Substitutions at the interface of a nanobody with a Capnocytophaga RelE/ParE family toxin

A largely helical surface that mixes hydrophobic side chains with acidic and other polar groups poses a chemical problem: a binder has to cover the former without stripping water from the latter and leaving them unpaired. Here that surface belongs to a type II toxin-antitoxin system RelE/ParE family toxin from Capnocytophaga, and the binder is a 125-residue nanobody (VHH). All structures and binding outcomes described are computed predictions, and none comes from an experiment.

Target sequence: MWDVRWSFEAESQYIDILSFWIEHNFSNTYSQKIMKAVEEAEETLSQNPYIAEEKEDCKNGIYFKYRKIVILRNFSLIYIVREAVEIVAFWDNRQDPQKLEI

Starting nanobody sequence: QVQLVESGGGSVQAGGSLRLSCAASGSISGLNVIGWFRQAPGKEREGVAALSLPRGSTYYANSVKGRFTVSLDNAKNTVYLQMNSLKPEDTALYYCAALRITFGKRSSVEIFWYWGQGTQVTVSA

This is the structural model for those sequences.
């Protein structure tokens, strides 16, 4: 099984999204649903991180490769595969995707 | 541990105003949200207002939008709830609450709520 790790930026983005929904709902309920879906995604990636196809993008003149899975239709979990599965972003798809950083 | 102490509650006639204060102490670094809940007799506790500490944005229950304002004094570690145009249905015990979300052991996420003991607001017709 692969180790799954989060970058500091990805952790911050994830916590911010969980906090956002708690603030709007005054309840943990939707954030707990997000957490469960993320746990399931982490388990899937630990078994086979190549389940998503590799993509390439360009930001500020720099090309990079990444993989993406979608969670609850609304969130993108962005990762790369090195000696571990490295989650580099967690993004709400209703935000501007060009602000994504890897 | 975070300790929250509310003050500023009292009795007021409908249409009046009150300002609640919540003094925060202890390990307040890294809190994500601080805000206000209320509970009227025989009803469930409901959210009133929240302030995101990283972003500074505010959120309000529909029932209080435009009448209540939440704010923070960083120098005093104190959150305020300014309540204007008060109605009898605003009568409740008001709680200050704080939220911390962290990555715990082995990257698991942990959600912690801290609660004050509450301050009573009574709005007479």
């Amino acid at each position: 099984m692969w180790d799954v790790r989060w970058s500091f930026e990805a952790e911050s983005q994830y916590i911010d999204i969980l906090s956002f929904w708690i603030e709007h709902n005054f309840s943990n309920t939707y954030s707990q649903k997000i957490m469960k879906a993320v746990e399931e995604a982490e388990e899937t990636l630990s078994q086979n991180p190549y389940i998503a196809e590799e993509k390439e993008d360009c930001k500020n003149g720099i090309y990079f490769k990444y993989r993406k899975i979608v969670i609850l239709r609304n969130f993108s979990l962005i990762y790369i595969v090195r000696e571990a599965v490295e989650i580099v972003a967690f993004w709400d798809n209703r935000q501007d995707p060009q602000k994504l950083e890897i | 541990q975070v300790q929250l102490v509310e003050s500023g509650g009292g009795s007021v006639q409908a249409g009046g105003s009150l300002r609640l204060s919540c003094a925060a102490s202890g390990s307040i670094s890294g809190l994500n949200v601080i805000g206000w809940f209320r509970q009227a007799p025989g009803k469930e506790r409901e959210g009133v207002a929240a302030l995101s500490l990283p972003r500074g944005s505010t959120y309000y229950a529909n029932s209080v939008k435009g009448r209540f304002t939440v704010s923070l004094d960083n120098a005093k570690n104190t959150v305020y709830l300014q309540m204007n145009s008060l109605k009898p249905e605003d009568t409740a015990l008001y709680y200050c609450a704080a939220l911390r979300i962290t990555f715990g052991k082995r990257s698991s996420v942990e959600i912690f709520w801290y609660w004050g003991q509450g301050t009573q607001v009574t709005v007479s017709a």

Residues are numbered sequentially along each chain, without an antibody numbering scheme. Each variant is built on and compared with the template, meaning the best design up to that point, initially the starting nanobody.

1. V33->K replaces a CDR1 valine that rests against target E23. When it is introduced, the predicted complex is far weaker. No reliable binding geometry emerges. Although lysine could in principle pair with glutamate, its long, charged side chain probably does not fit the space that valine occupies.

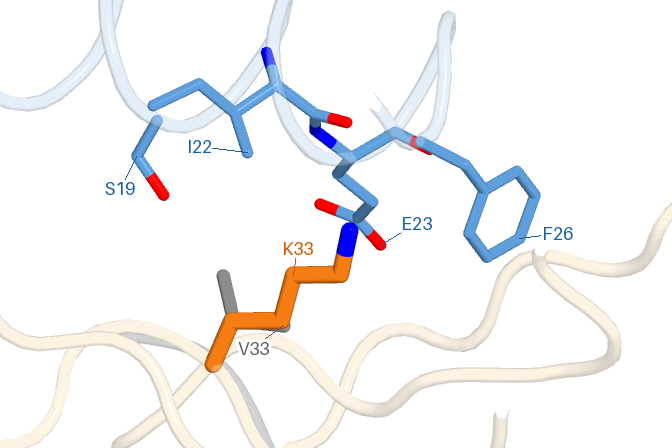
V33->K near target S19, I22, E23 and F26, with the old side chain in gray, the new one in orange and target residues in blue. Only one of the repeated predictions is pictured each time, with dashes for its possible hydrogen bonds; the description keeps to bonds found in a majority of the models.

2. R55->F replaces a CDR2 arginine that forms a salt bridge with target E23. The computed binding verdict is about neutral, and the template is unchanged. Phenylalanine lies against target D16 instead, suggesting that the salt bridge is dispensable or that the new contact offsets its loss.

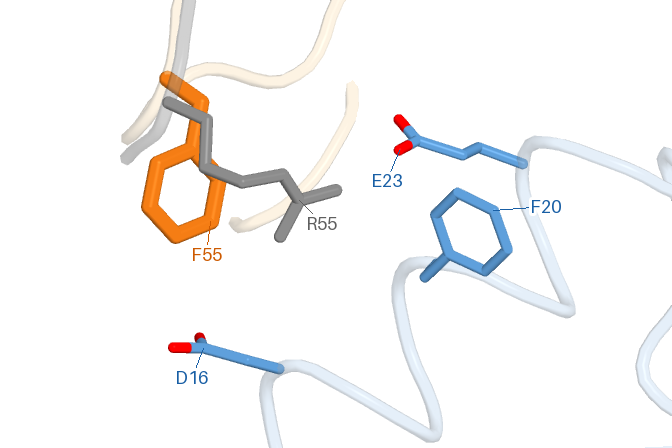
R55->F beside target D16, F20 and E23.

3. Y59->W enlarges a CDR2 tyrosine that contacts target F20, E23 and H24 and hydrogen-bonds to E23. In summary, the prediction is a large setback. The nanobody can no longer be placed with confidence. The bulkier indole, which also lacks the tyrosine hydroxyl, may fit poorly against this part of the helix.

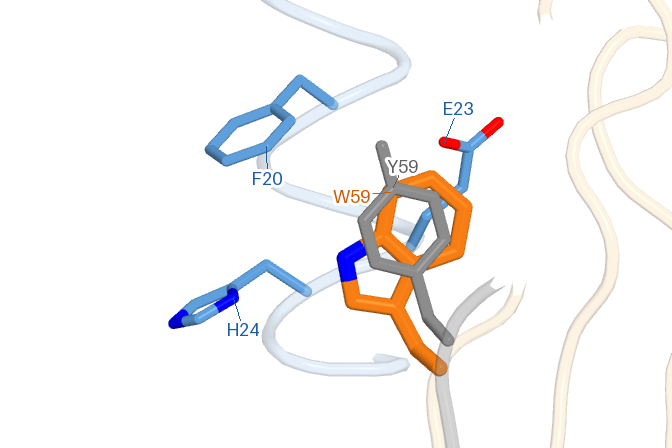
Y59->W beside target F20, E23 and H24.

4. L99->G and F103->L shrink two CDR3 residues: L99 touches target I22, and F103 sits among target W6, E11, Y14 and I15. The variant is predicted to reduce affinity sharply. G99 makes no lasting contact and L103 reaches only target I15, although binder Y59 gains target F26. Lost hydrophobic coverage is the likely cause, with each substitution's share unresolved.

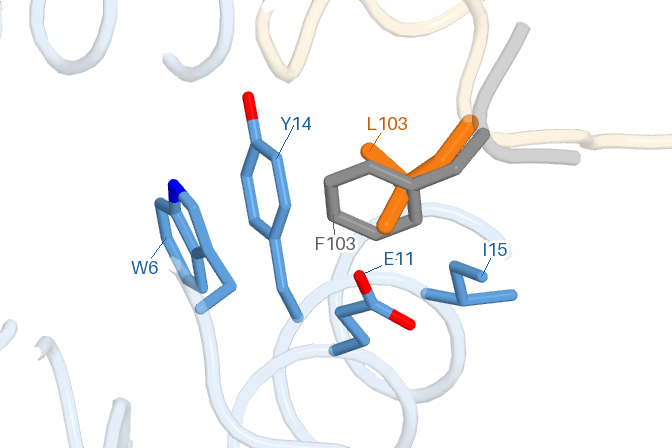
F103->L among target W6, E11, Y14 and I15.

5. V33->K is paired with W113->L. V33 adjoins target E23, while W113 in CDR3 covers target I22 and hydrogen-bonds to target N28. With both introduced, the modelled complex is much weaker. It has no dependable geometry, but V33->K alone has that effect, so little can be inferred about L113.

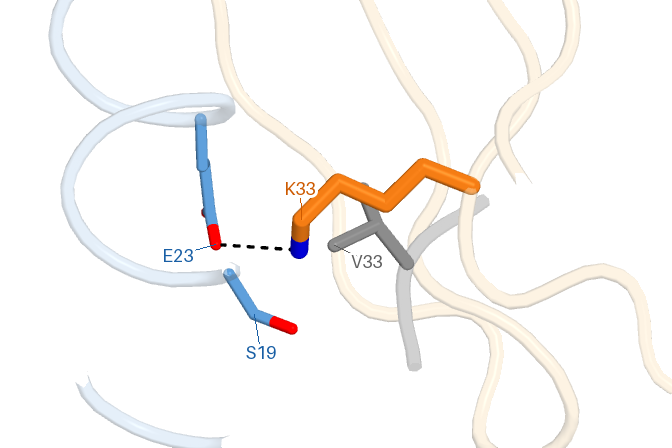
V33->K beside target S19 and E23.

6. N32->P alters a CDR1 residue that grazes target I15, S19 and E23, and F103->N removes the ring lying against target W6, E11, Y14 and I15. The predicted binding verdict is strongly unfavorable. Binder P32 and L99 now meet target S19, while N103 retains only target I15. A small amide probably serves this aromatic patch poorly, though proline may also disturb CDR1.

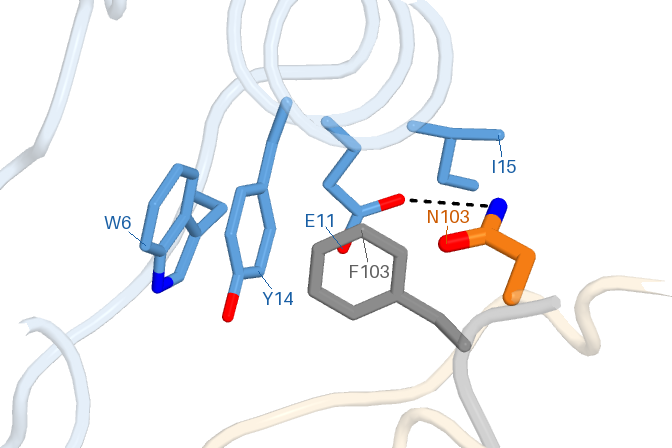
F103->N among target W6, E11, Y14 and I15.

7. R55->A removes the salt bridge to target E23, and I101->Q replaces a CDR3 isoleucine seated on target I15, L18 and S19. The computed result amounts to a major setback. No trustworthy arrangement of the complex is found. Since variant 2 tolerates losing the arginine, suspicion falls on polar glutamine facing aliphatic residues, but its effect is not isolated.

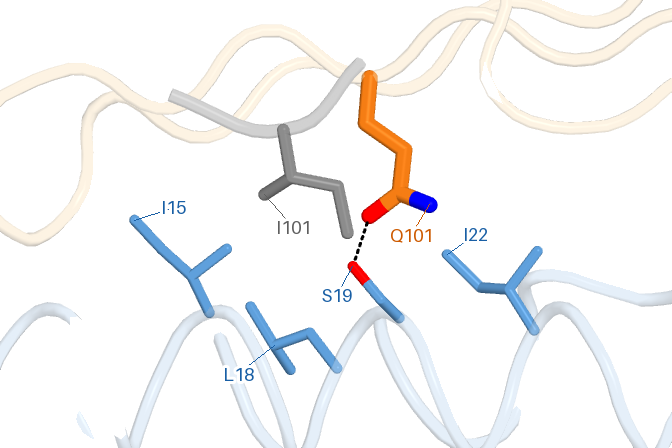
I101->Q near target I15, L18, S19 and I22.

8. Y59->W and W113->Y exchange aromatic types. Y59 contacts target F20, E23 and H24, and W113 contacts target I22 and N28. The pair is expected to lower affinity greatly. W59 shifts to target H24 and F26, losing the E23 hydrogen bond, while Y113 keeps the bond to target N28 but leaves I22. Binder A50 trades target F26 for E23, and binder I111 loses target N28. Given variant 3, W59 could account for the decline by itself.

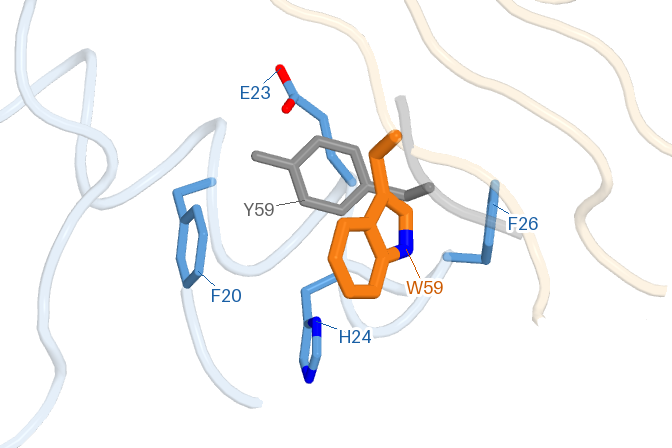
Y59->W near target F20, E23, H24 and F26.

9. I111->F enlarges a CDR3 residue lying on target I22, N28 and M35. When it is introduced, the predicted complex is essentially no different in strength, and the template keeps isoleucine. Phenylalanine preserves those contacts and adds target Q32, so the position apparently has room for a ring but gains little from it.

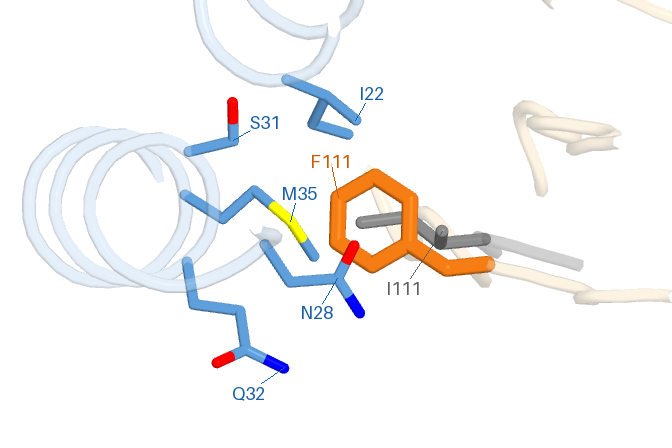
I111->F among target I22, N28, S31, Q32 and M35.

10. G104->P replaces a CDR3 glycine that has no persistent contact with the target. The computed binding verdict is favorable, and P104 enters the template. Proline makes no persistent contact either, so contacts do not explain the gain. Its ring may restrict the loop to conformations suited to binding.

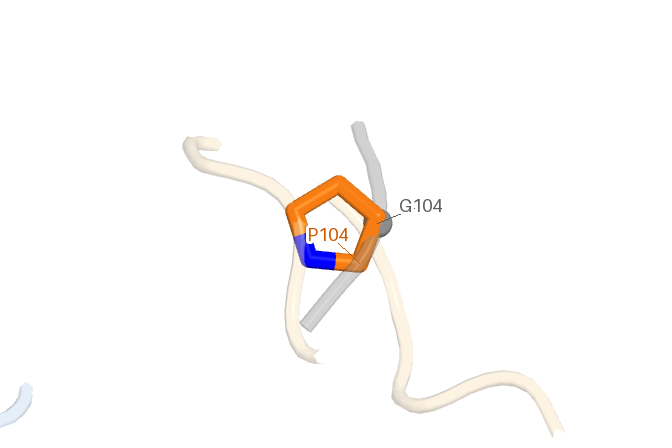
G104->P, with no target residue close enough to be drawn.

11. S108->G and V109->N alter adjacent CDR3 residues: S108 brushes target E39, and V109 nestles against target Y14, L18 and M35. In summary, a large setback is predicted. G108 has no stable contact and N109 only skims target M35, although binder S52 gains a hydrogen bond to target E23. An amide on a hydrophobic patch is a plausible cause, as is added flexibility from glycine.

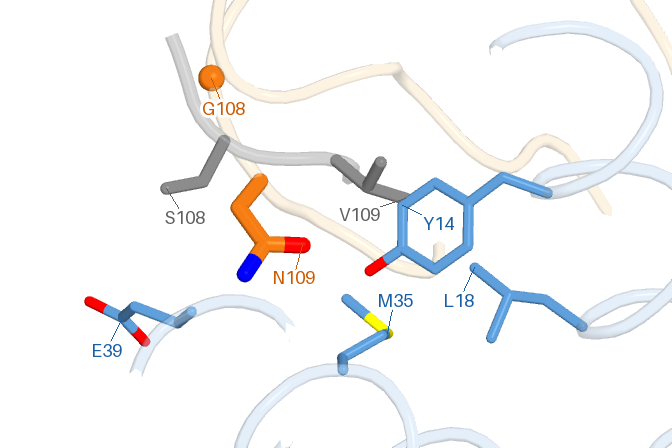
V109->N and S108->G near target Y14, L18, M35 and E39.

12. V33->T swaps a methyl group for a hydroxyl on the residue resting against target E23. This is a predicted affinity-enhancing change, and T33 joins P104 in the template. Threonine keeps the contact and adds a hydrogen bond to that glutamate, while binder A50 gains target E23 and binder L99 gains target S19. Unlike lysine, it probably satisfies the carboxylate while preserving the shape of valine.

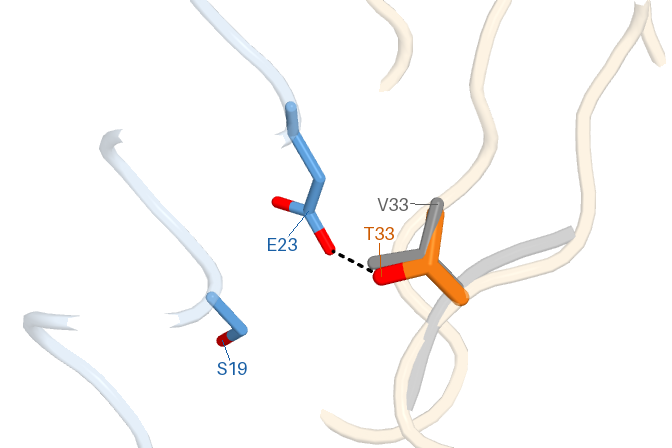
V33->T beside target S19 and E23.

13. I101->F puts a ring where isoleucine meets target I15, L18 and S19. With it in place, the modelled complex is weaker. F101 additionally reaches target I22, and binder R55 hydrogen-bonds to target S19. However, binder A50, L99 and S108 lose their respective interactions with target F26, S19 and E39, suggesting that the extra bulk displaces other parts of the interface.

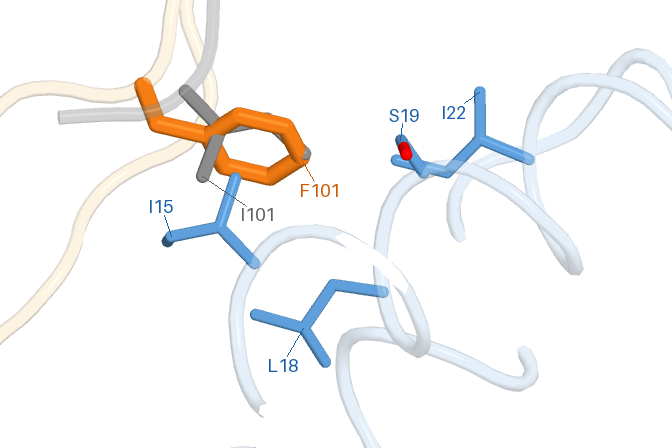
I101->F near target I15, L18, S19 and I22.

14. F103->Y and V109->I are conservative substitutions. In this template F103 touches target W6, E11 and Y14, and V109 touches target Y14, L18 and M35. The predicted binding verdict is unfavorable. Y103 gains a hydrogen bond to target W6 but leaves Y14, I109 keeps the valine's partners, and binder S108 loses its hydrogen bond to target E39. The loop may have little room for added atoms, though neither substitution is tested alone.

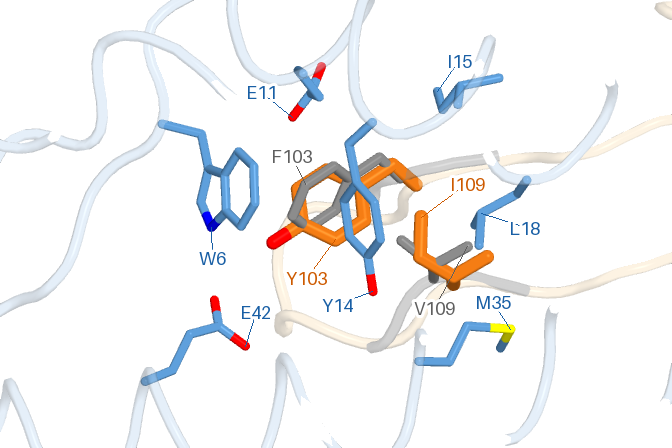
F103->Y and V109->I near target W6, E11, Y14, L18 and M35.

15. R55->N and Y59->T shorten two CDR2 residues. R55 now forms salt bridges with target D16 and E23 and touches F20, while Y59 lies on target F20 and E23. The computed result is roughly neutral, and neither is retained. N55 has no lasting contact, T59 meets target E23, H24 and F26, and binder A50 loses target F26. This region seems able to rearrange around smaller side chains, although the substitutions could be offsetting each other.

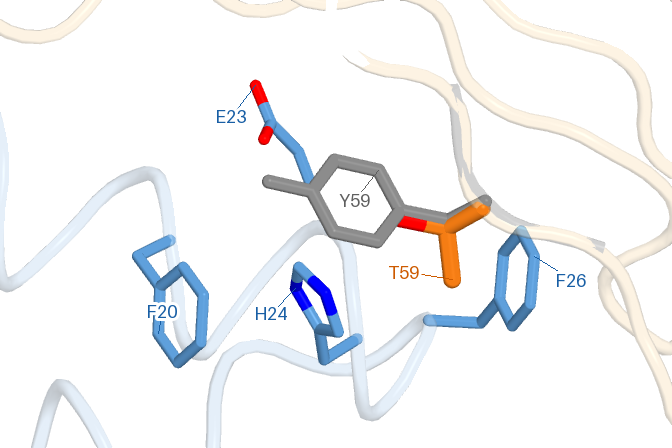
Y59->T near target F20, E23, H24 and F26.

16. I111->S puts a small polar residue where isoleucine covers target I22, N28 and M35. The variant is predicted to be strongly affinity-reducing. Serine holds no consistent contact, and binder L99 loses target S19. Together with the tolerance of phenylalanine, this points to a need for hydrophobic bulk here.

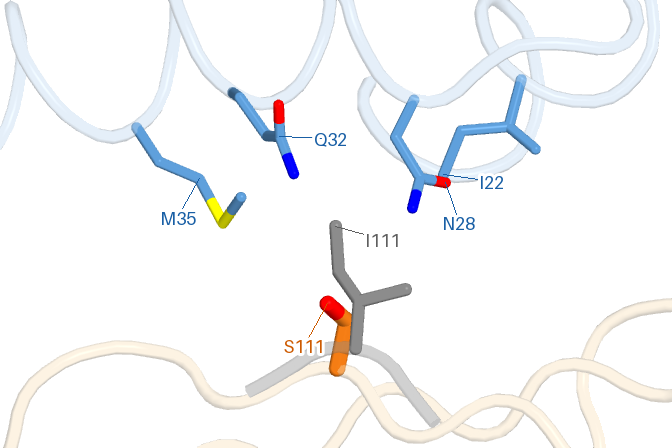
I111->S among target I22, N28, Q32 and M35.

17. P54->V in CDR2 and E110->P in CDR3 replace residues with no sustained target contact. When both are introduced, the predicted complex is tighter, and both pass into the template. V54 lightly touches target D16, and P110 rests on target M35. Binder P104 gains target Y14 and M35, and binder K105 hydrogen-bonds to the backbone of target V4. Meanwhile binder V109 leaves target Y14 and L18, and binder S108 loses its bond to target E39. A reseating of CDR3 plausibly explains the gain, which cannot be assigned to either substitution alone.

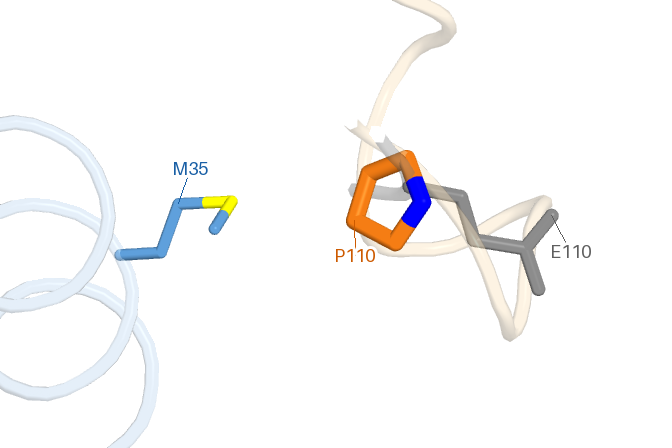
E110->P beside target M35.

18. R55->E reverses the charge of a residue that touches target F20 and pairs with target E23. The computed binding verdict is strongly unfavorable. E55 makes no stable contact, binder A50 loses target F26, and binder P104 loses target M35. Binder Y59 does gain a hydrogen bond to target E23, and binder I101 reaches target I22. Since uncharged residues can be tolerated here, repulsion from target D16 and E23 is the likely cause.

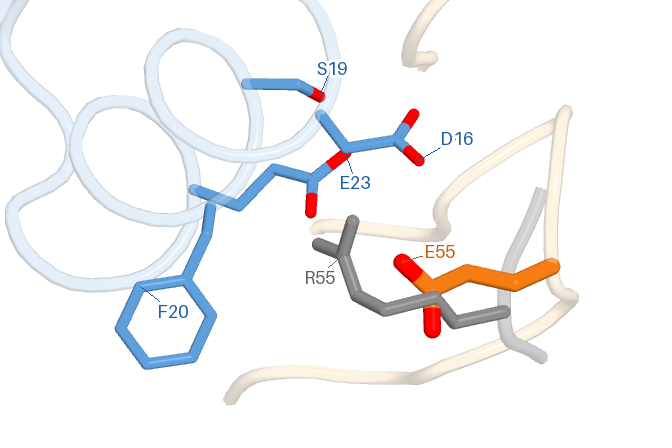
R55->E near target D16, S19, F20 and E23.

19. W113->S removes the indole that covers target I22 and hydrogen-bonds to target N28. In summary, the prediction is a severe setback. Serine keeps neither interaction. Binder P104 loses target M35 and binder K105 loses target V4 and E42, although binder R55 gains target D16 and binder V109 gains target Q32. These distant changes suggest that tryptophan helps anchor the whole CDR3 loop.

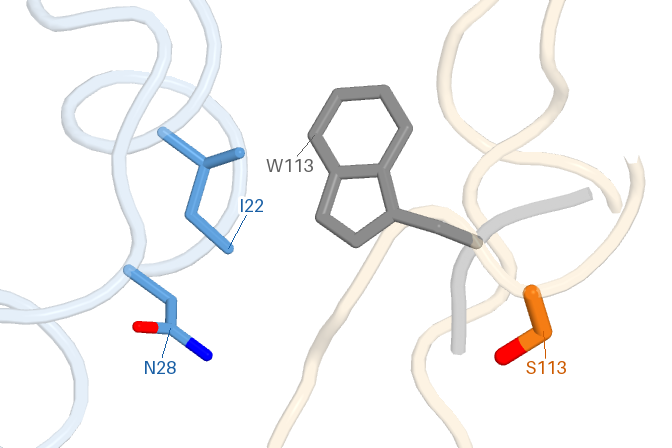
W113->S beside target I22 and N28.

The best design overall is variant 17, which carries V33->T, P54->V, G104->P and E110->P. It is predicted to bind far better than the starting nanobody, and its interface is modelled with confidence.

Final nanobody sequence: QVQLVESGGGSVQAGGSLRLSCAASGSISGLNTIGWFRQAPGKEREGVAALSLVRGSTYYANSVKGRFTVSLDNAKNTVYLQMNSLKPEDTALYYCAALRITFPKRSSVPIFWYWGQGTQVTVSA

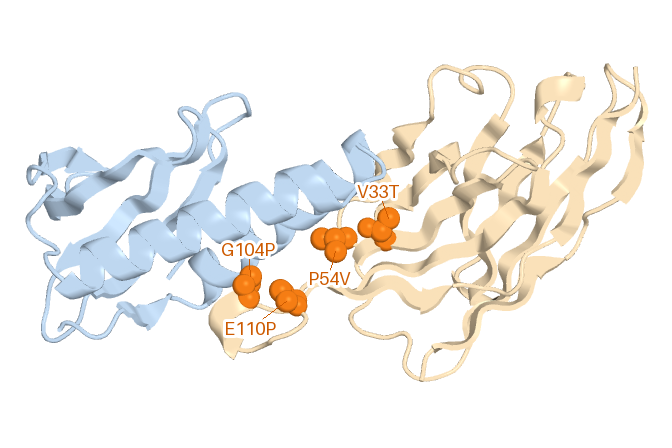
The whole final complex, with the target in pale blue, the binder in pale orange and side chains that differ from the start as orange spheres.

The predictions favor a binder whose CDR3 covers the target's hydrophobic helical surface with closely fitting side chains. Binder F103 lies against target W6, E11 and Y14, binder I101 against target I15, L18 and S19, and binder L99, I111 and W113 around target I22. Single substitutions support isoleucine over phenylalanine at 101, either of those at 111, and tryptophan over serine at 113, where the indole also bonds to target N28. Support for L99 and F103 comes only from paired substitutions. Proline is favored at 104, and at 110 in combination with V54, possibly by shaping the loop over target Y14, L18 and M35. Alongside, binder K105 and R106 form salt bridges with target E42 and E11, and binder F37 and A50 cover target F26, although these four positions are untested.

Around target E23, the predictions favor a compact hydrogen-bond donor, threonine, at binder position 33, with arginine at 55 and tyrosine at 59 serving well but appearing replaceable. They disfavor lysine at 33, a negative charge at 55, tryptophan at 59, and small or polar replacements for the hydrophobic residues of CDR3.